Mutating a nanobody against a plasmid maintenance system killer protein

The target is a bacterial plasmid maintenance system killer protein. Its sequence is: MIRSFEDDDTEKVWDRKFVKGIGPELSKSAYKKLLLIDAATDINDLRIPPGNRLEKLVGDREGQHSIRINDQYRVCFIWKDGGADDVEICDYH

The binder is a nanobody, numbered sequentially rather than by an antibody scheme. It starts as: EVQLVESGGGLVQAGESLRLSCAASGSIGGIVAAGWYRQPPGKQREGVAAIDDDGNIDYAESVKGRFAISKANAKNTVYLQMNSLRPEDTAVYYCKVYMGPRFYWGQGTQVTVSS

Folding the sequences together gives this model.
């Protein structure tokens, strides 16, 4: 279950609103990943689909997880108490 | 309502094979992605294998080379072929499927591997 967003752009994608700099294909792909995060009740749910490439992040993002949207973008979030906080579409090469 | 029917478990000797099946019924849609989890006696549930419609497959390190996950979309069924079974593979095995936007769990099937 998604409880909060880190930025307005990610929240707008969740609401299916236009975001400057996020094209329709990226918006649709990101939305599908947000649906997965919202459906999850345990972090290990997000190992399915395996294309999520679920990761626990390190460094500046320690305490966060991510799942893959494509080769360039991931969704980052904090997982606790059966839900996701500070959900954010992140640019990762 | 979606229901998952797991089958193929049982008691086998070390080195033998089993094939688990997980068939989804009661849904208009298909399985988009699926996985197998297991809970060994007295331990936490752990991931075993996962598969999706984009050709991605993932395995736990302890089962790589011995287990093979597959999906038959026409039958709405996911399989786990388990070869070279070991006593430490003894567990209740659960399938989990994503039939967007929801996940569904199977009820579990016992696999027991004796030495």
């Amino acid at each position: 279950m998604i409880r909060s967003f880190e930025d307005d752009d990610t929240e707008k994608v969740w609401d299916r609103k236009f975001v400057k700099g996020i094209g329709p294909e990226l918006s649709k792909s990101a939305y599908k990943k947000l649906l997965l995060i919202d459906a999850a009740t345990d972090i290990n749910d997000l190992r399915i689909p395996p294309g999520n490439r679920l990761e626990k992040l390190v460094g500046d993002r320690e305490g966060q997880h991510s799942i893959r949207i494509n080769d360039q973008y991931r969704v980052c979030f904090i997982w606790k108490d059966g839900g996701a906080d500070d959900v954010e579409i992140c640019d990762y090469h | 309502e979606v229901q998952l029917v797991e089958s193929g478990g049982g008691l086998v000797q070390a080195g033998e094979s089993l094939r688990l099946s997980c068939a989804a019924s009661g849904s208009i849609g298909g399985i988009v992605a699926a996985g197998w989890y297991r809970q060994p006696p007295g331990k936490q549930r752990e991931g075993v294998a996962a598969i999706d419609d984009d050709g991605n497959i993932d395995y736990a390190e302890s089962v790589k080379g011995r287990f093979a996950i597959s999906k038959a979309n026409a039958k709405n069924t996911v399989y786990l072929q388990m070869n070279s079974l070991r006593p430490e593979d003894t567990a209740v095995y659960y399938c989990k499927v994503y039939m967007g936007p929801r996940f569904y769990w199977g009820q579990g099937t016992q696999v027991t591997v004796s030495s």

The site on the target comprises Tyr31, Leu35, Leu36, Ala39, Asn44 to Arg47, Pro50 and Gly51 in helices, and Ala40, Ile48 and Pro49 in loops. All structures and binding changes here are computed, not measured. Each round mutates the reference, the best binder so far.

Round 1. Binder Ala50 (CDR2) rests on target Pro50. In CDR3, Lys96 contacts target Ile48 and forms a salt bridge with Asp45, while Tyr98 meets target Leu36. What does Ala50→Gly/Lys96→Arg/Tyr98→Met do to predicted affinity?

Result: It reduces it sharply. No reliable complex emerges, and the three mutations cannot be judged separately.

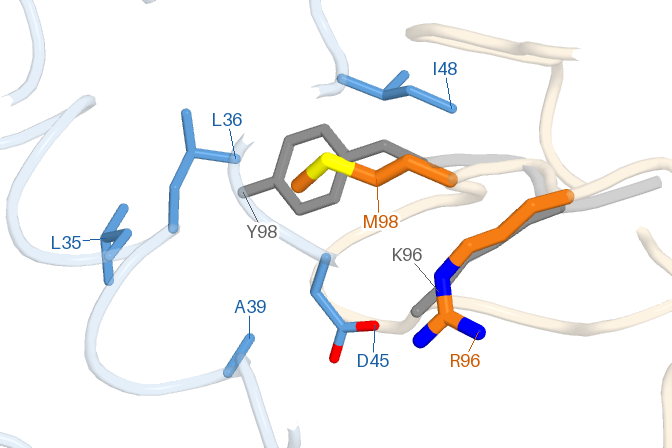
Lys96→Arg and Tyr98→Met near target Leu36, Asp45 and Ile48, with old side chains gray, new ones orange and target residues blue. Here and below, any dashes link polar atoms that lie close in one sampled model; some don't hold up in repeat predictions, and the text doesn't count them.

Round 2. Binder Gly35 (CDR1) grazes target Ile48, and Tyr98 lies against target Leu36. Asp52 (CDR2) covers target Pro49 and Pro50 and hydrogen-bonds to the Gly51 backbone. Is Gly35→Asn/Asp52→Asn/Tyr98→Phe predicted to be stronger or weaker than the reference?

Result: Much weaker, with no dependable binding mode. Asn35 may need more room than glycine leaves, but either other mutation could be responsible.

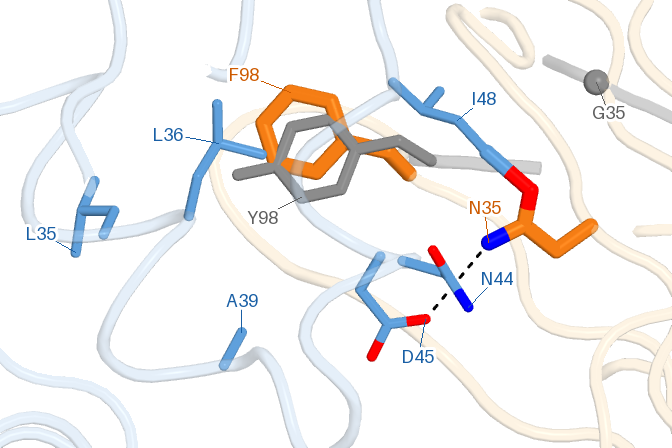
Tyr98→Phe and Gly35→Asn near target Leu36 and Ile48.

Round 3. Binder Lys96 pairs with target Asp45. Would Lys96→Asp help or hurt the modelled interaction?

Result: Hurt. Asp96 still touches target Asp45 and Ile48, but like charges now meet, which probably explains the loss. Other contacts shift too, and binder Asp52 loses its hydrogen bond to target Gly51.

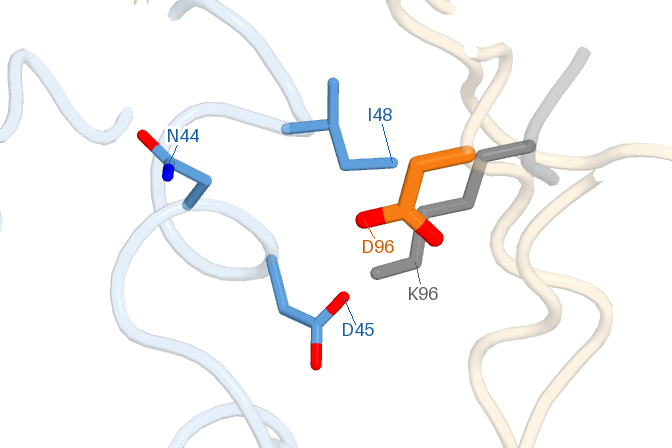
Lys96→Asp beside target Asn44, Asp45 and Ile48.

Round 4. Binder Asn56 (CDR2) touches target Pro50 and Gly51, and Lys96 pairs with target Asp45. Phe103 (CDR3) sits among target Leu36, Ala39, Ala40, Asp45 and Ile48. Does Asn56→Lys/Lys96→Ile/Phe103→Tyr make a better or worse predicted binder?

Result: A worse one. Tyr103 adds hydrogen bonds to the target backbone, but Ile96 cannot form the salt bridge and Lys56 approaches the similarly charged target Arg53. Binder Asp52 also lets go of target Pro49 and Gly51. These costs may outweigh the new bonds.

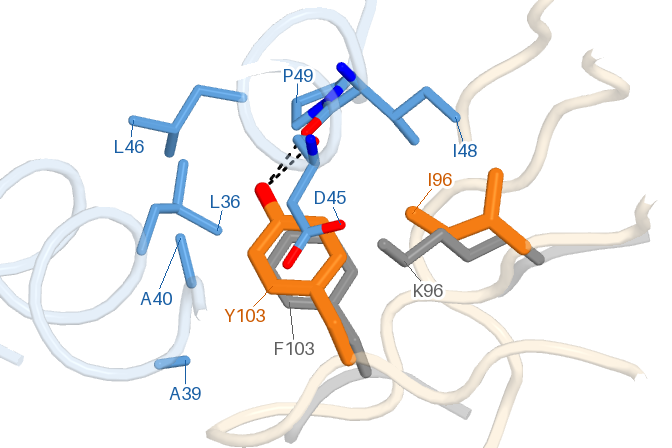
Phe103→Tyr and Lys96→Ile near target Ala39, Asp45 and Ile48.

Round 5. Binder Phe103 meets the target patch around Ala39 and Ile48 with a nonpolar ring. What does Phe103→Tyr alone do to predicted affinity?

Result: It raises it, and the mutation joins the reference. Tyr103 gives up target Leu36 but keeps the other contacts and hydrogen-bonds to the backbone of Asp45 and Ile48. Its hydroxyl probably satisfies polar groups that phenylalanine cannot. Round 4's loss therefore points to Lys56, Ile96 or both.

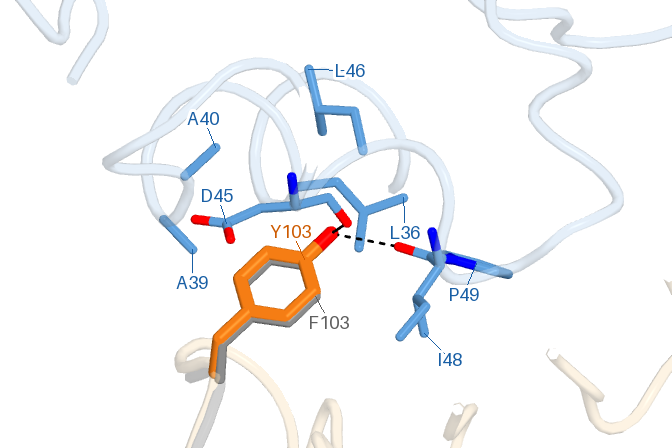
Phe103→Tyr among target Ala39, Ala40, Asp45 and Ile48.

Round 6. Binder Ala34 (CDR1) brushes target Ile48, while Asp52 and Tyr103 both bond to the target backbone. Which describes Ala34→Gly/Asp52→Glu/Tyr103→Phe in the prediction, stronger or weaker?

Result: Far weaker, and the binder cannot be placed reliably. Losing the useful hydroxyl probably contributes, and the longer Glu52 may fit poorly over the target prolines.

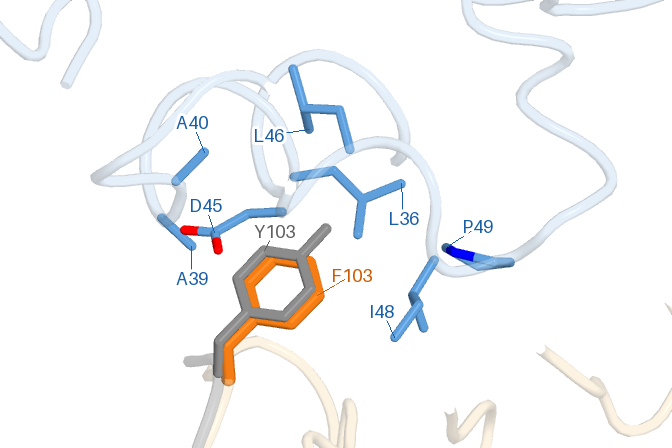
Tyr103→Phe near target Ala39, Asp45 and Ile48.

Round 7. Binder Ala33 (CDR1) touches target Pro49, Asn56 touches target Pro50 and Gly51, and Tyr103 bonds to target Asp45 and Ile48. Is Ala33→Val/Asn56→Trp/Tyr103→Met expected to help or hurt binding?

Result: Hurt, severely. With no trustworthy structure, added bulk near the prolines and the missing tyrosine both remain possible causes.

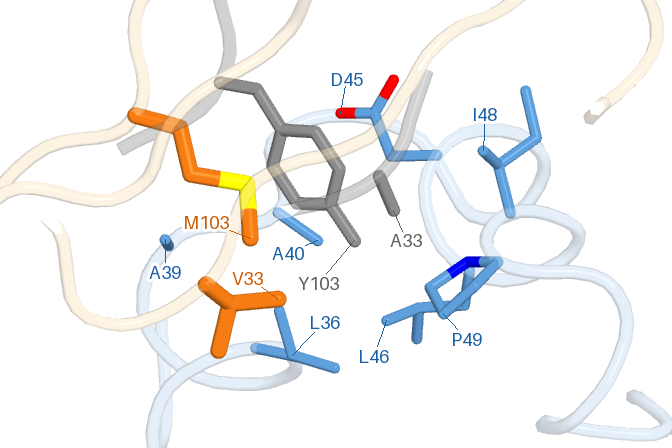
Tyr103→Met and Ala33→Val near target Asp45, Ile48 and Pro49.

Round 8. Binder Pro101 (CDR3) only just reaches target Leu35 and Ala39. Does Pro101→Arg give a better or worse binder in the model?

Result: A better one, which becomes the reference. Arg101 settles against target Leu35. No salt bridge appears, so the gain may come from its long hydrocarbon stem, or from freeing the loop of proline's constraint.

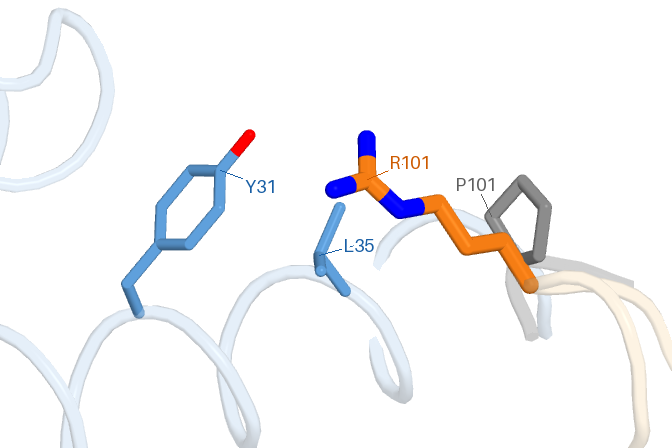
Pro101→Arg beside target Tyr31 and Leu35.

Round 9. Binder Gly29 (CDR1) has no consistent contact with the target. How does Gly29→Ser affect predicted affinity?

Result: It leaves it about the same, and the mutation is not kept. Ser29 also stays clear of the target, which likely explains the indifference.

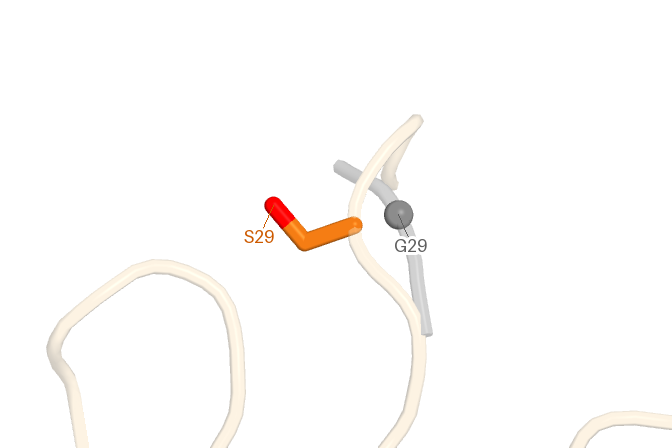
Gly29→Ser, with no target residue near enough to draw.

Round 10. Binder Tyr103 contacts target Ala39 and Ala40 and bonds to the Asp45 and Ile48 backbone. Is the Tyr103→Trp variant predicted to bind more strongly or more weakly?

Result: More weakly. Trp103 retains the backbone bonds and also reaches target Leu36 and Leu46, while binder Tyr37, in the framework, loses its hydrogen bond to the target Asn44 backbone. The larger ring may push the partners out of their best fit despite touching more.

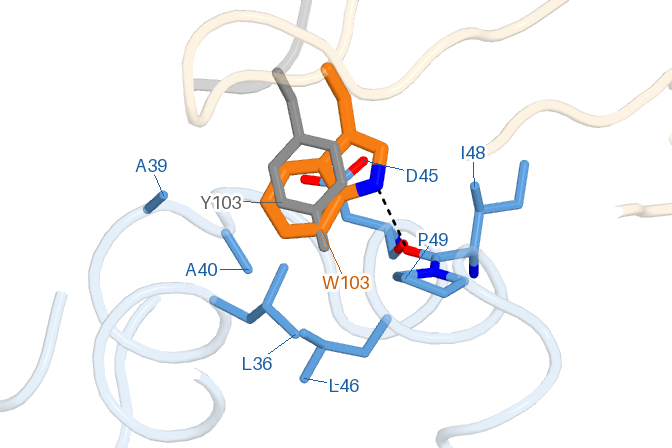
Tyr103→Trp among target Leu36, Asp45, Leu46 and Ile48.

Round 11. Binder Tyr103 combines ring packing with hydrogen bonds to target Asp45 and Ile48. Would Tyr103→His help or hurt predicted binding?

Result: Hurt, badly, leaving no credible complex. Histidine is smaller and more polar, so it may neither fill the space nor reach the backbone.

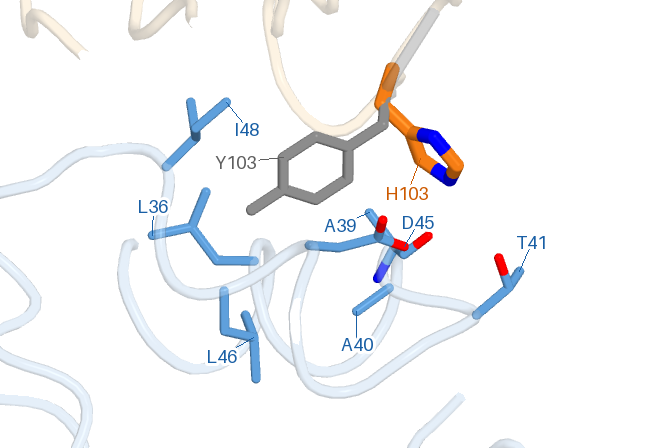
Tyr103→His, overlaid on the reference pose, near target Ala39, Asp45 and Ile48.

Round 12. Binder Ala34 makes only glancing contact with target Ile48. Is the binder predicted to be better or worse with Ala34→Gly alone?

Result: Neither; it stays comparable, and the reference keeps alanine. Gly34 skims target Ile48 just as lightly. This suggests that round 6's loss came mainly from its other mutations.

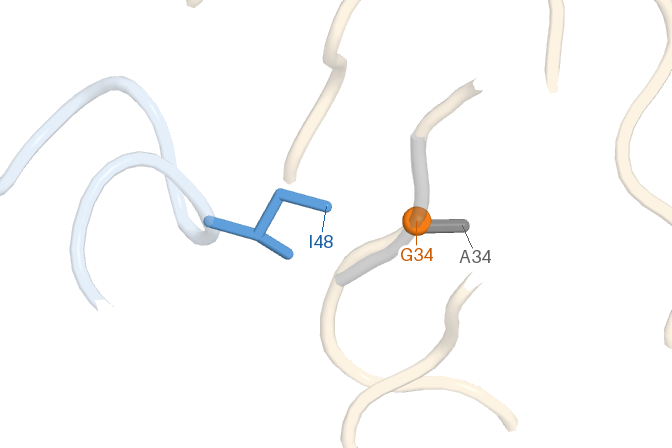
Ala34→Gly beside target Ile48.

Round 13. Binder Ala50 and Asp52 both lie against target Pro50, and Lys96 pairs with target Asp45. What does Ala50→Arg/Asp52→Tyr/Lys96→Arg do to computed affinity?

Result: It lowers it steeply, and the binding mode is uncertain. All three side chains grow, so crowding is plausible, though no single cause is isolated.

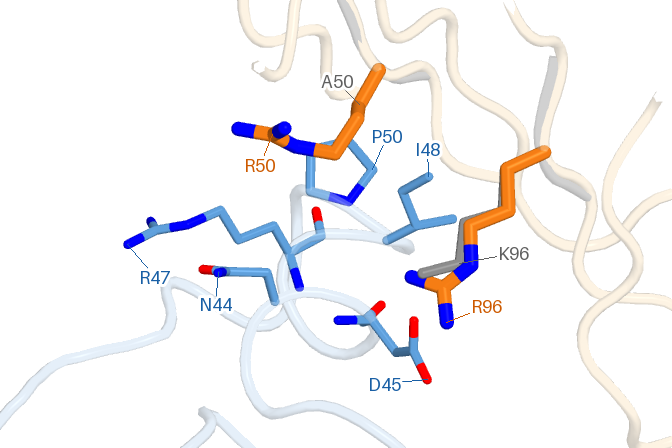
Lys96→Arg and Ala50→Arg, overlaid on the reference pose, near target Asp45, Ile48 and Pro50.

Round 14. Binder Ala33 and Asp52 share target Pro49, and Arg101 leans on target Leu35. Does the model make Ala33→Met/Asp52→Asn/Arg101→Ile a stronger or weaker binder?

Result: A much weaker one, without a convincing placement. Met33 may crowd the proline, Asn52 removes a charge, and Ile101 replaces a helpful residue; any could contribute.

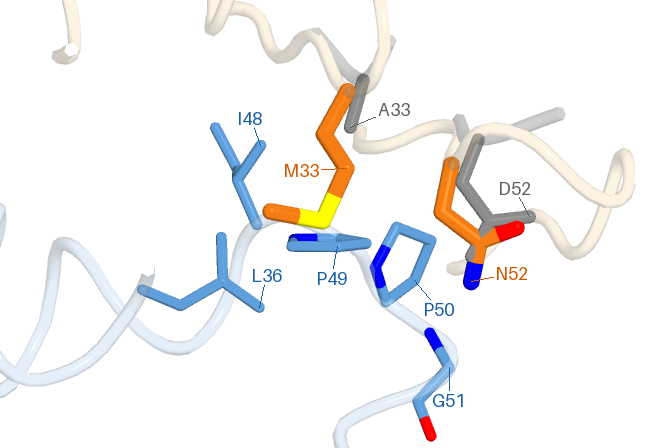
Ala33→Met and Asp52→Asn, overlaid on the reference pose, near target Pro49, Pro50 and Gly51.

Round 15. In CDR2, binder Ile51 grazes target Pro50 and Asp58 rests on it. Lys96 touches target Ile48 and pairs with Asp45. Would Ile51→Leu/Asp58→Lys/Lys96→Gln help or hurt the predicted interaction?

Result: Help, and all three are carried forward. Gln96 replaces the salt bridge with a hydrogen bond to target Asp45 and no longer packs against Ile48. Leu51 and Lys58 only brush target Pro50, and binder Tyr37 loses its bond to target Asn44. These contacts do not explain the gain or single out a mutation, but the salt bridge appears dispensable here.

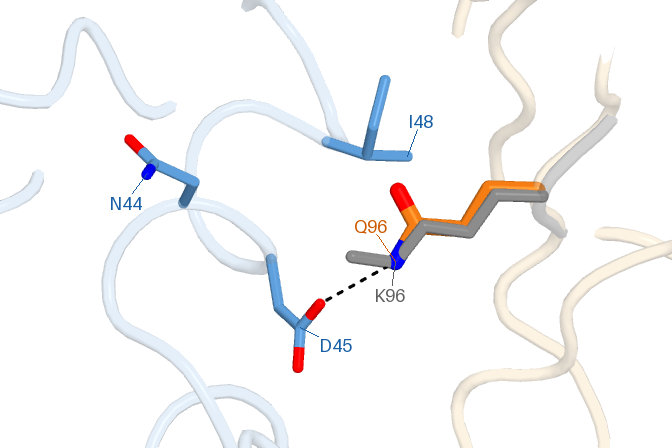
Lys96→Gln beside target Asn44, Asp45 and Ile48.

Round 16. Binder Tyr98 lies against target Leu36. Does Tyr98→Gly yield a better or worse predicted binder?

Result: A far worse one, with no reliable complex. Removing the ring probably uncovers the leucine, and glycine may also loosen CDR3.

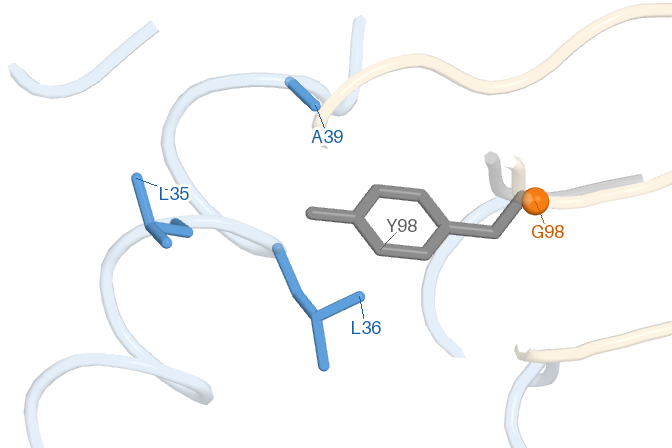
Tyr98→Gly, overlaid on the reference pose, near target Leu35, Leu36 and Ala39.

The best design overall comes from round 15 and carries Ile51→Leu/Asp58→Lys/Lys96→Gln/Pro101→Arg/Phe103→Tyr. Its interface is confidently modelled, and it is predicted to bind far better than the start. Its sequence is: EVQLVESGGGLVQAGESLRLSCAASGSIGGIVAAGWYRQPPGKQREGVAALDDDGNIKYAESVKGRFAISKANAKNTVYLQMNSLRPEDTAVYYCQVYMGRRYYWGQGTQVTVSS

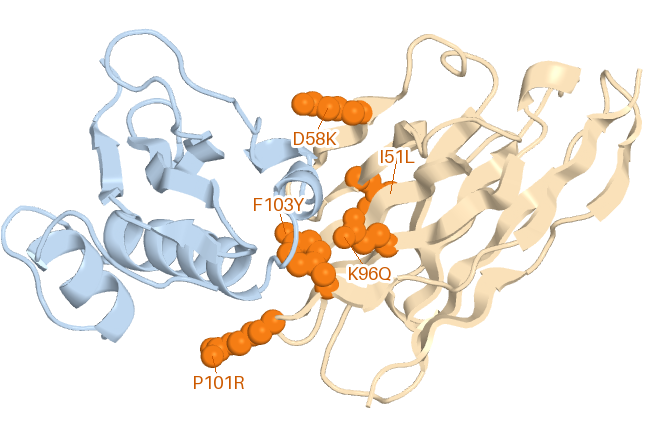
The final complex, with the target pale blue, the binder pale orange and side chains changed from the start as orange spheres.

Against this target, the predictions favor a CDR3 that covers the nonpolar helix face and bonds to the backbone beside it. Binder position 103 does best with tyrosine, which packs against target Ala39 and Ala40 and hydrogen-bonds to Asp45 and Ile48; phenylalanine, tryptophan and especially histidine fare worse. Keep binder Tyr98 on target Leu36, Arg101 on target Leu35 and Tyr37 on target Ile48. At binder position 96, offer target Asp45 a hydrogen-bond donor, such as glutamine or lysine, and avoid a negative charge.

Around target Pro49, Pro50 and Gly51, the predictions favor retaining the compact binder residues Ala33, Ala50, Asp52 and Asn56. Every variant that altered one is predicted to bind worse, although each carried other mutations, so their individual importance is less certain.